The target is a bacterial DUF4263 domain-containing protein.

Target sequence: MSTYRAEKTSELLFNFPDGLNWSELDKQGVKLPVRMKFVDLVIEREKDILLVEIKDPSHSRSQDKERNAYLKRLADNSVLAQELTPKARDSYLYLHLMERDSKPFKYVVLLGLDAFDPDRQKALMFGFKDRLLADLREESFEAWKRKHIEDCVVLSVETWNQRFPEWPIRREAPAAPLVPEGGASVTTPVL

Starting minibinder sequence: SKIEKDDMDWFLGQFDDLPGVTYEAVMENFDLDDPKDRQRLINHIAKRAGVSREKVEAEYKRLLD

Structure prediction before any mutation:
Amino acid sequence: MSTYRAEKTSELLFNFPDGLNWSELDKQGVKLPVRMKFVDLVIEREKDILLVEIKDPSHSRSQDKERNAYLKRLADNSVLAQELTPKARDSYLYLHLMERDSKPFKYVVLLGLDAFDPDRQKALMFGFKDRLLADLREESFEAWKRKHIEDCVVLSVETWNQRFPEWPIRREAPAAPLVPEGGASVTTPVL
Amino acid sequence: SKIEKDDMDWFLGQFDDLPGVTYEAVMENFDLDDPKDRQRLINHIAKRAGVSREKVEAEYKRLLD
């Protein structure tokens, strides 16, 4: 098992089995294109390549004002349009230009929503995937001959653990000694 | 032909409020080669997740691609 955090201050800790083919495009020790924005993770499976972007408005050090502002930006599609879609497109373009596109790409968006009540989580998640997929495909332009991103899924920490029980996530405070261990959404994997 | 675990997990991940609905549970309780069982699964998911049957059918079609 190996562990993954997107940033040193990130609270979402992934446990990956030793055989999983995962990587971070911007941390491979090579120079990167200056204006490209990459997803947090790339996971290669037998039949596809997963591009994984992580957004965690439930981080324990976020103030309520900042959390509510970010939640509003999630609800009004600002995060979708300004952060999620551009990262998927840049990551695809990079991998395509590097000839690492022999398998179809799928986009996984992980949202840390565990600090919010369940009804708000459901309201936020409703229709989000459809809006993201429409934006990824630029559906207003009907002449596309290929789909650069074949499909997407939007998951909470709970639904990630239900669907990828081999890659469990838990919330764990960074190594700062004054921050309590584990967030509100520390969960047991569901089987 | 046969739906693999990764494909089913991707399909099930499209819907909220499906705790306990796993690849193993689906394959154990439904014969997906039987059109009646496919419709029974689609109806079950639509009811549990609170989404239209048409939405579940659209995602199921992607599962077969």

The structures and binding effects below are computed predictions, plausible but not measured.

## Variant 1: p.Trp10Val

Q: Trp10, in the binder's first helix, rests against target Lys106, Val108, Asp151, Cys152 and Val153 and hydrogen-bonds to Asp151. Which is predicted to bind more tightly, p.Trp10Val or the starting design?

A: The starting design, by far, so it remains the working design. The variant cannot be placed reliably on the target. Valine is probably too small to cover this patch, and its side chain cannot hydrogen-bond.

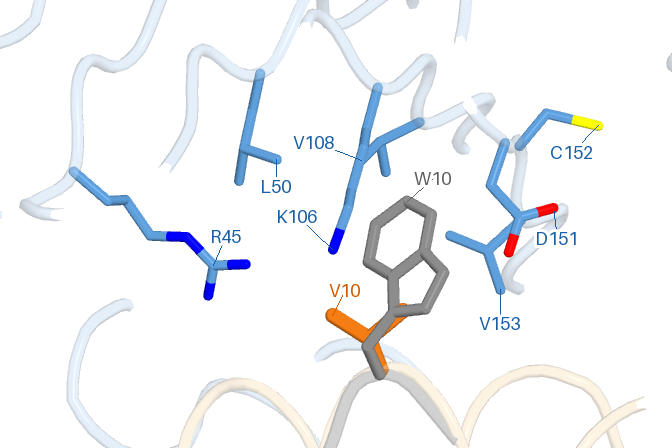
The p.Trp10Val variant laid onto the earlier pose, with the old side chain gray, the new one orange, and target residues including Lys106, Val108 and Asp151 blue. Each close-up shows one of several predicted models, with close polar atoms joined by dashes; only those that persist from model to model count as bonds in the text.

## Variant 2: p.Gly13Ser

Q: Gly13, in the same helix, grazes target Val153, Val154, Leu155 and Arg163. Does p.Gly13Ser strengthen predicted binding?

A: No, it weakens, and no dependable binding position emerges. Glycine may let the helix approach the target's strand more closely than serine allows.

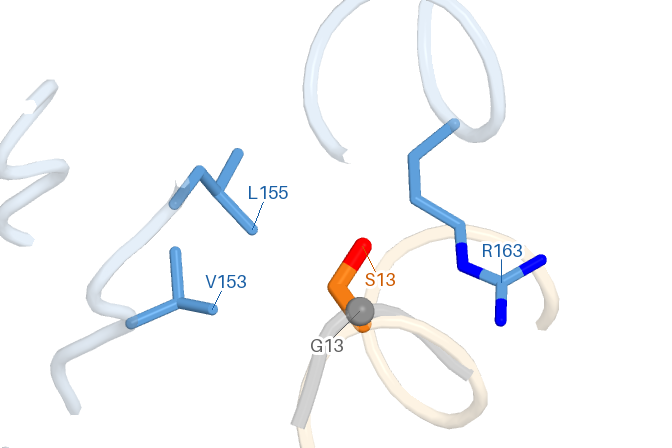
The p.Gly13Ser swap beside target Val153, Leu155 and Arg163.

## Variant 3: p.Gln14Ala

Q: The binder's first-helix Gln14 hydrogen-bonds to the target's Lys129 and Cys152 backbone and leans on its Val153. Would p.Gln14Ala be expected to raise or lower binding?

A: Lower it, most likely. The binder's placement becomes uncertain, presumably because a methyl group cannot replace the amide's hydrogen bonds.

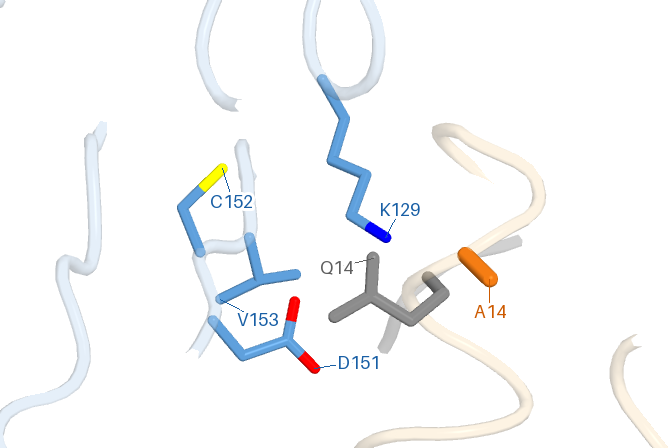
The p.Gln14Ala swap with target Lys129, Cys152 and Val153.

## Variant 4: p.Asp17Gly

Q: Asp17, in a binder loop, only brushes target Lys122. Which is modelled as binding more tightly, p.Asp17Gly or the working design?

A: The variant, which becomes the working design. Gly17 makes no consistent target contact, so contacts do not explain the gain. Glycine may let the loop bend more comfortably.

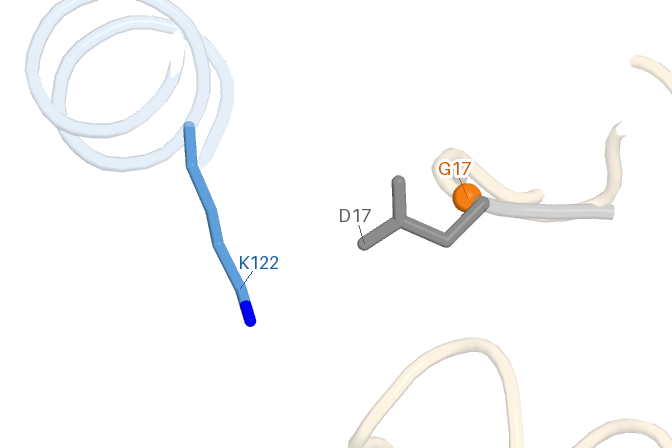
The p.Asp17Gly swap near target Lys122.

## Variant 5: p.Trp10Leu

Q: Binder Trp10 still covers the patch around target Val108 and Val153 and bonds to Asp151. Does p.Trp10Leu bring stronger predicted binding?

A: No, much weaker, with no trustworthy docking. Leucine is larger than valine and also hydrophobic, which suggests that the site needs tryptophan's broad ring, its hydrogen-bond donor, or both.

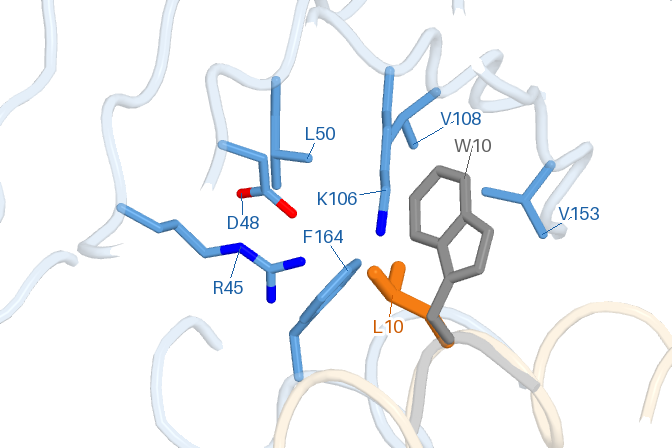
The p.Trp10Leu variant laid onto the earlier pose, with target Lys106, Val108 and Val153.

## Variant 6: p.Lys55Leu

Q: Lys55, in the binder's fourth helix, forms a salt bridge with target Asp130. Should p.Lys55Leu raise or lower computed binding?

A: Lower it sharply. The binder's position is no longer well defined. Leucine probably leaves the target's acidic group facing a greasy side chain instead of a complementary charge.

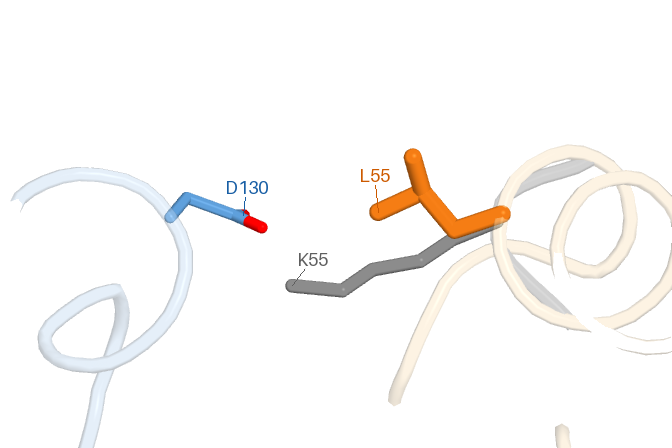
The p.Lys55Leu variant laid onto the earlier pose, beside target Asp130.

## Variant 7: p.Gly13Gln

Q: Binder Gly13 lightly touches target Arg163 and the strand from Val153 to Leu155. Which is expected to bind more tightly, p.Gly13Gln or the working design?

A: The working design, by a wide margin. The variant finds no convincing fit. Together with the milder setback from serine, this suggests crowding that worsens as the side chain grows.

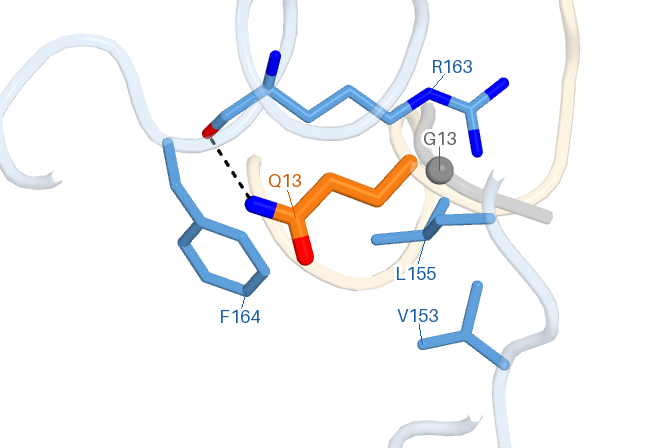
The p.Gly13Gln swap among target Val153, Leu155, Arg163 and Phe164.

## Variant 8: p.Leu12Trp

Q: Leu12, in the binder's first helix, lies against target Arg163. Does p.Leu12Trp improve predicted binding?

A: No, it falls steeply, and the arrangement of the complex is uncertain. Leucine can nestle along arginine's hydrocarbon stem, where a bulky, rigid ring may not fit.

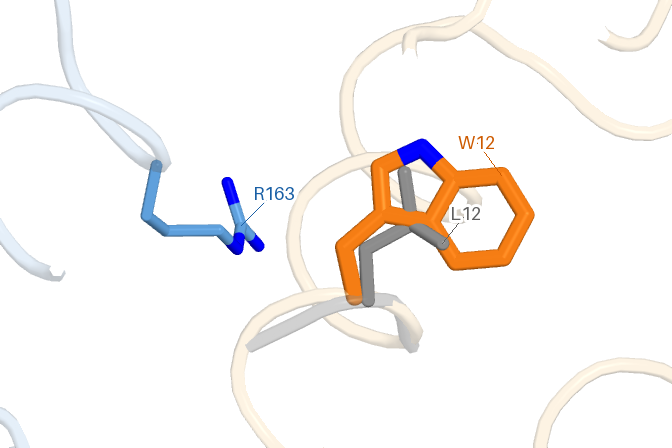
The p.Leu12Trp swap next to target Arg163.

## Variant 9: p.Leu12Gly

Q: The swap p.Leu12Gly removes that same binder side chain from beside target Arg163. Would binding be expected to rise or fall?

A: Fall greatly, again without a reliable placement. Glycine offers little packing surface and may loosen the helix. With both extremes disfavored, this position seems to need a medium-sized side chain.

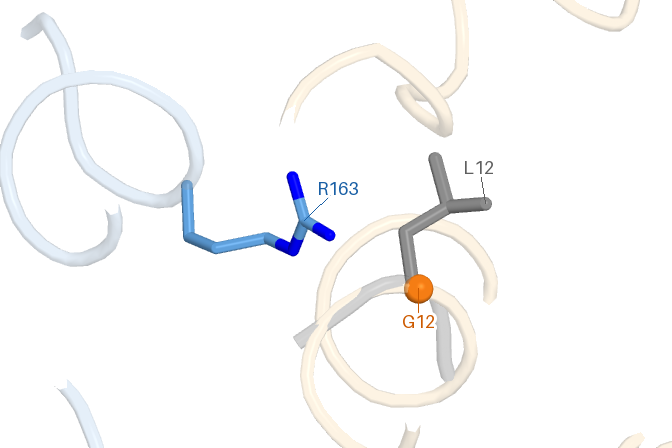
The p.Leu12Gly swap next to target Arg163.

## Variant 10: p.Glu4Lys

Q: Glu4, in the binder's opening loop, forms a salt bridge with target Lys47. Which has the tighter predicted binding, p.Glu4Lys or the working design?

A: The working design. The new lysine sits close to target Lys47, so repulsion probably replaces attraction.

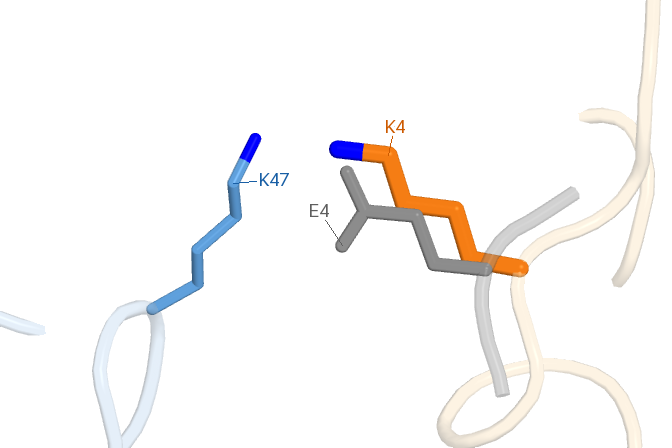
The p.Glu4Lys swap beside target Lys47.

## Variant 11: p.His44Ala

Q: His44, in the binder's third helix, has no lasting contact with the target. Does p.His44Ala bring stronger modelled binding?

A: Yes, much stronger, and it joins p.Asp17Gly in the working design. Ala44 makes no regular target contact either, but binder Asp9 now presses against target Arg163 and forms a salt bridge with it. A backbone hydrogen bond to that arginine also passes from binder Leu18 to Gly17. The benefit is presumably indirect, perhaps through a change in how the binder's fold settles.

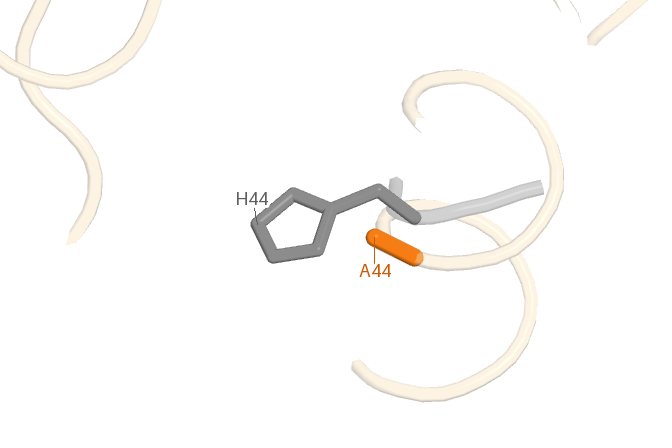
The p.His44Ala swap, with no target residue near enough to draw.

## Variant 12: p.Asp16Thr

Q: Asp16, in a binder loop, rests on target Met125. Relative to the new working design, should p.Asp16Thr raise or lower predicted binding?

A: Lower it. Thr16 still meets Met125, but the binder shifts. Its Asp9 loses hold of target Arg163, and the backbone bond to that arginine returns from Gly17 to Leu18. Binder Gln14 gains contact with target Val153, while binder Glu59 nears the like-charged target Asp130. Threonine's branching may reshape the loop at the expense of these neighbors.

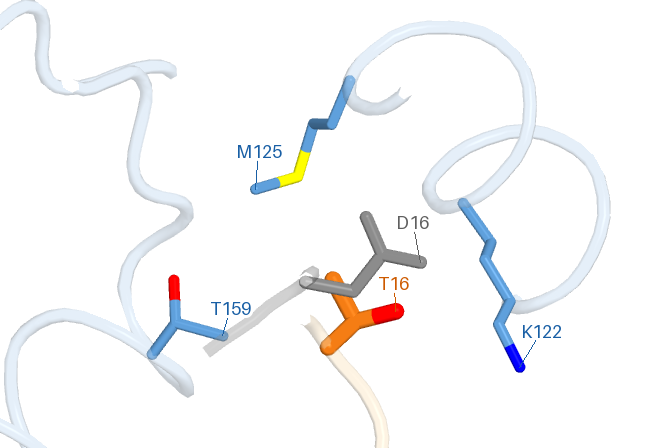
The p.Asp16Thr swap with target Lys122, Met125 and Thr159, the old binder laid onto the new pose.

## Variant 13: p.Gln14Ser

Q: Binder Gln14 still hydrogen-bonds to the target's Lys129 and Cys152 backbone. Which is computed to bind more tightly, p.Gln14Ser or the working design?

A: The working design, by a long way. Ser14 merely skims target Lys129, Asp151 and Val153. Binder Asp6 stops packing against target Arg45, though binder Leu18 regains its backbone bond to target Arg163. Serine is polar but, like alanine, is probably too short to reach glutamine's partners.

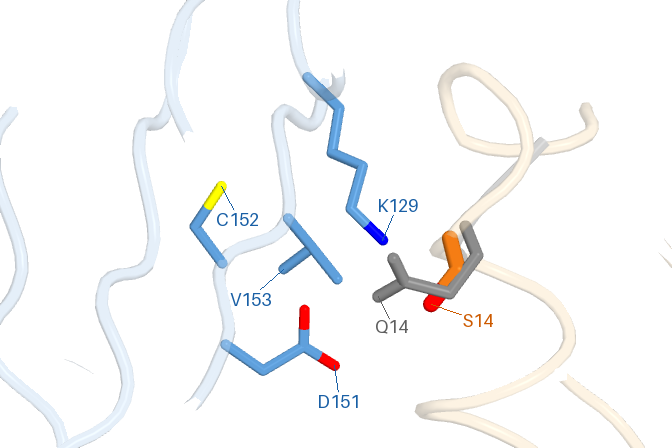
The p.Gln14Ser swap with target Lys129, Asp151, Cys152 and Val153.

## Variant 14: p.Trp10Leu

Q: Binder Trp10 retains its contacts with target Lys106, Val108 and Asp151 through Val153. With p.His44Ala now present, does p.Trp10Leu strengthen predicted binding?

A: No, it again weakens severely, leaving no credible bound arrangement. The added grip on target Arg163 apparently cannot compensate for losing the ring.

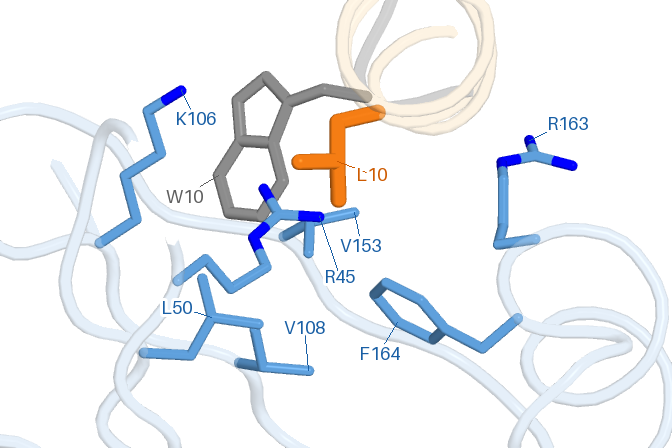
The p.Trp10Leu swap among target Leu50, Lys106, Val108 and Val153.

## Variant 15: p.Leu18Gln

Q: Leu18, in a binder loop, makes glancing contact with target Thr159, Gln162 and Arg163. Would p.Leu18Gln be expected to raise or lower binding?

A: Lower it a great deal. Gln18 instead brushes target Lys122, and binder Pro19 settles against target Glu158. Target Arg163 loses its salt bridge to binder Asp9 and its bond to Gly17. Leucine may hold the loop in shape despite touching the target so little.

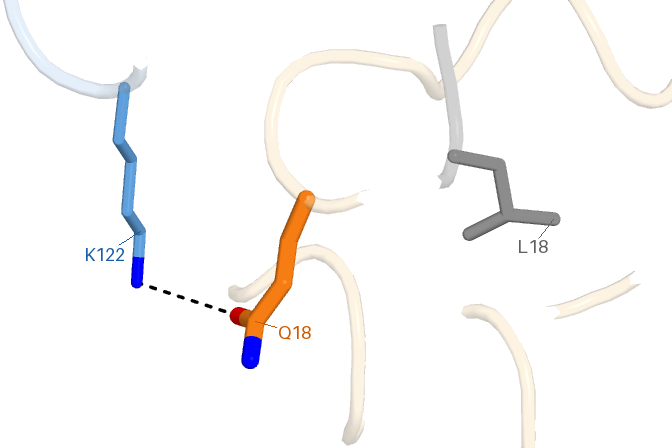
The p.Leu18Gln swap near target Lys122, the old binder laid onto the new pose.

## What the predictions favor

The best design carries p.Asp17Gly and p.His44Ala. It has a confidently modelled interface and is predicted to bind far better than the start.

Final sequence: SKIEKDDMDWFLGQFDGLPGVTYEAVMENFDLDDPKDRQRLINAIAKRAGVSREKVEAEYKRLLD

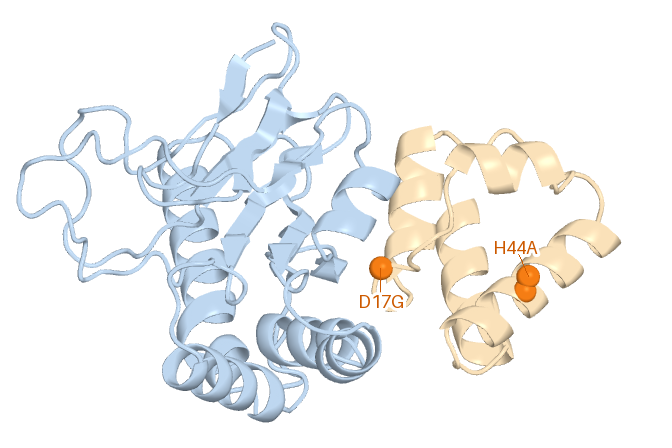
The final complex, with the target pale blue, the binder pale orange, and the p.Asp17Gly and p.His44Ala sites as orange spheres.

The predictions favor a first helix that fits closely against the target: tryptophan at binder position 10, a medium hydrophobic side chain at 12, glycine at 13, and glutamine's long, hydrogen-bonding side chain at 14. Complementary charges surround this core, pairing binder Glu4, Asp6, Asp9 and Lys55 with target Lys47, Arg45, Arg163 and Asp130, respectively. Only the first and last of these pairs are probed by swaps.

In the binder's following loop, the predictions prefer Asp16, Gly17 and Leu18, apparently to present the backbone to target Arg163, while a small residue at binder position 44 seems to help from outside the interface. They disfavor shrinking binder Trp10 or Gln14, enlarging Gly13, greatly resizing Leu12, putting threonine at 16 or glutamine at 18, and removing or reversing a paired charge.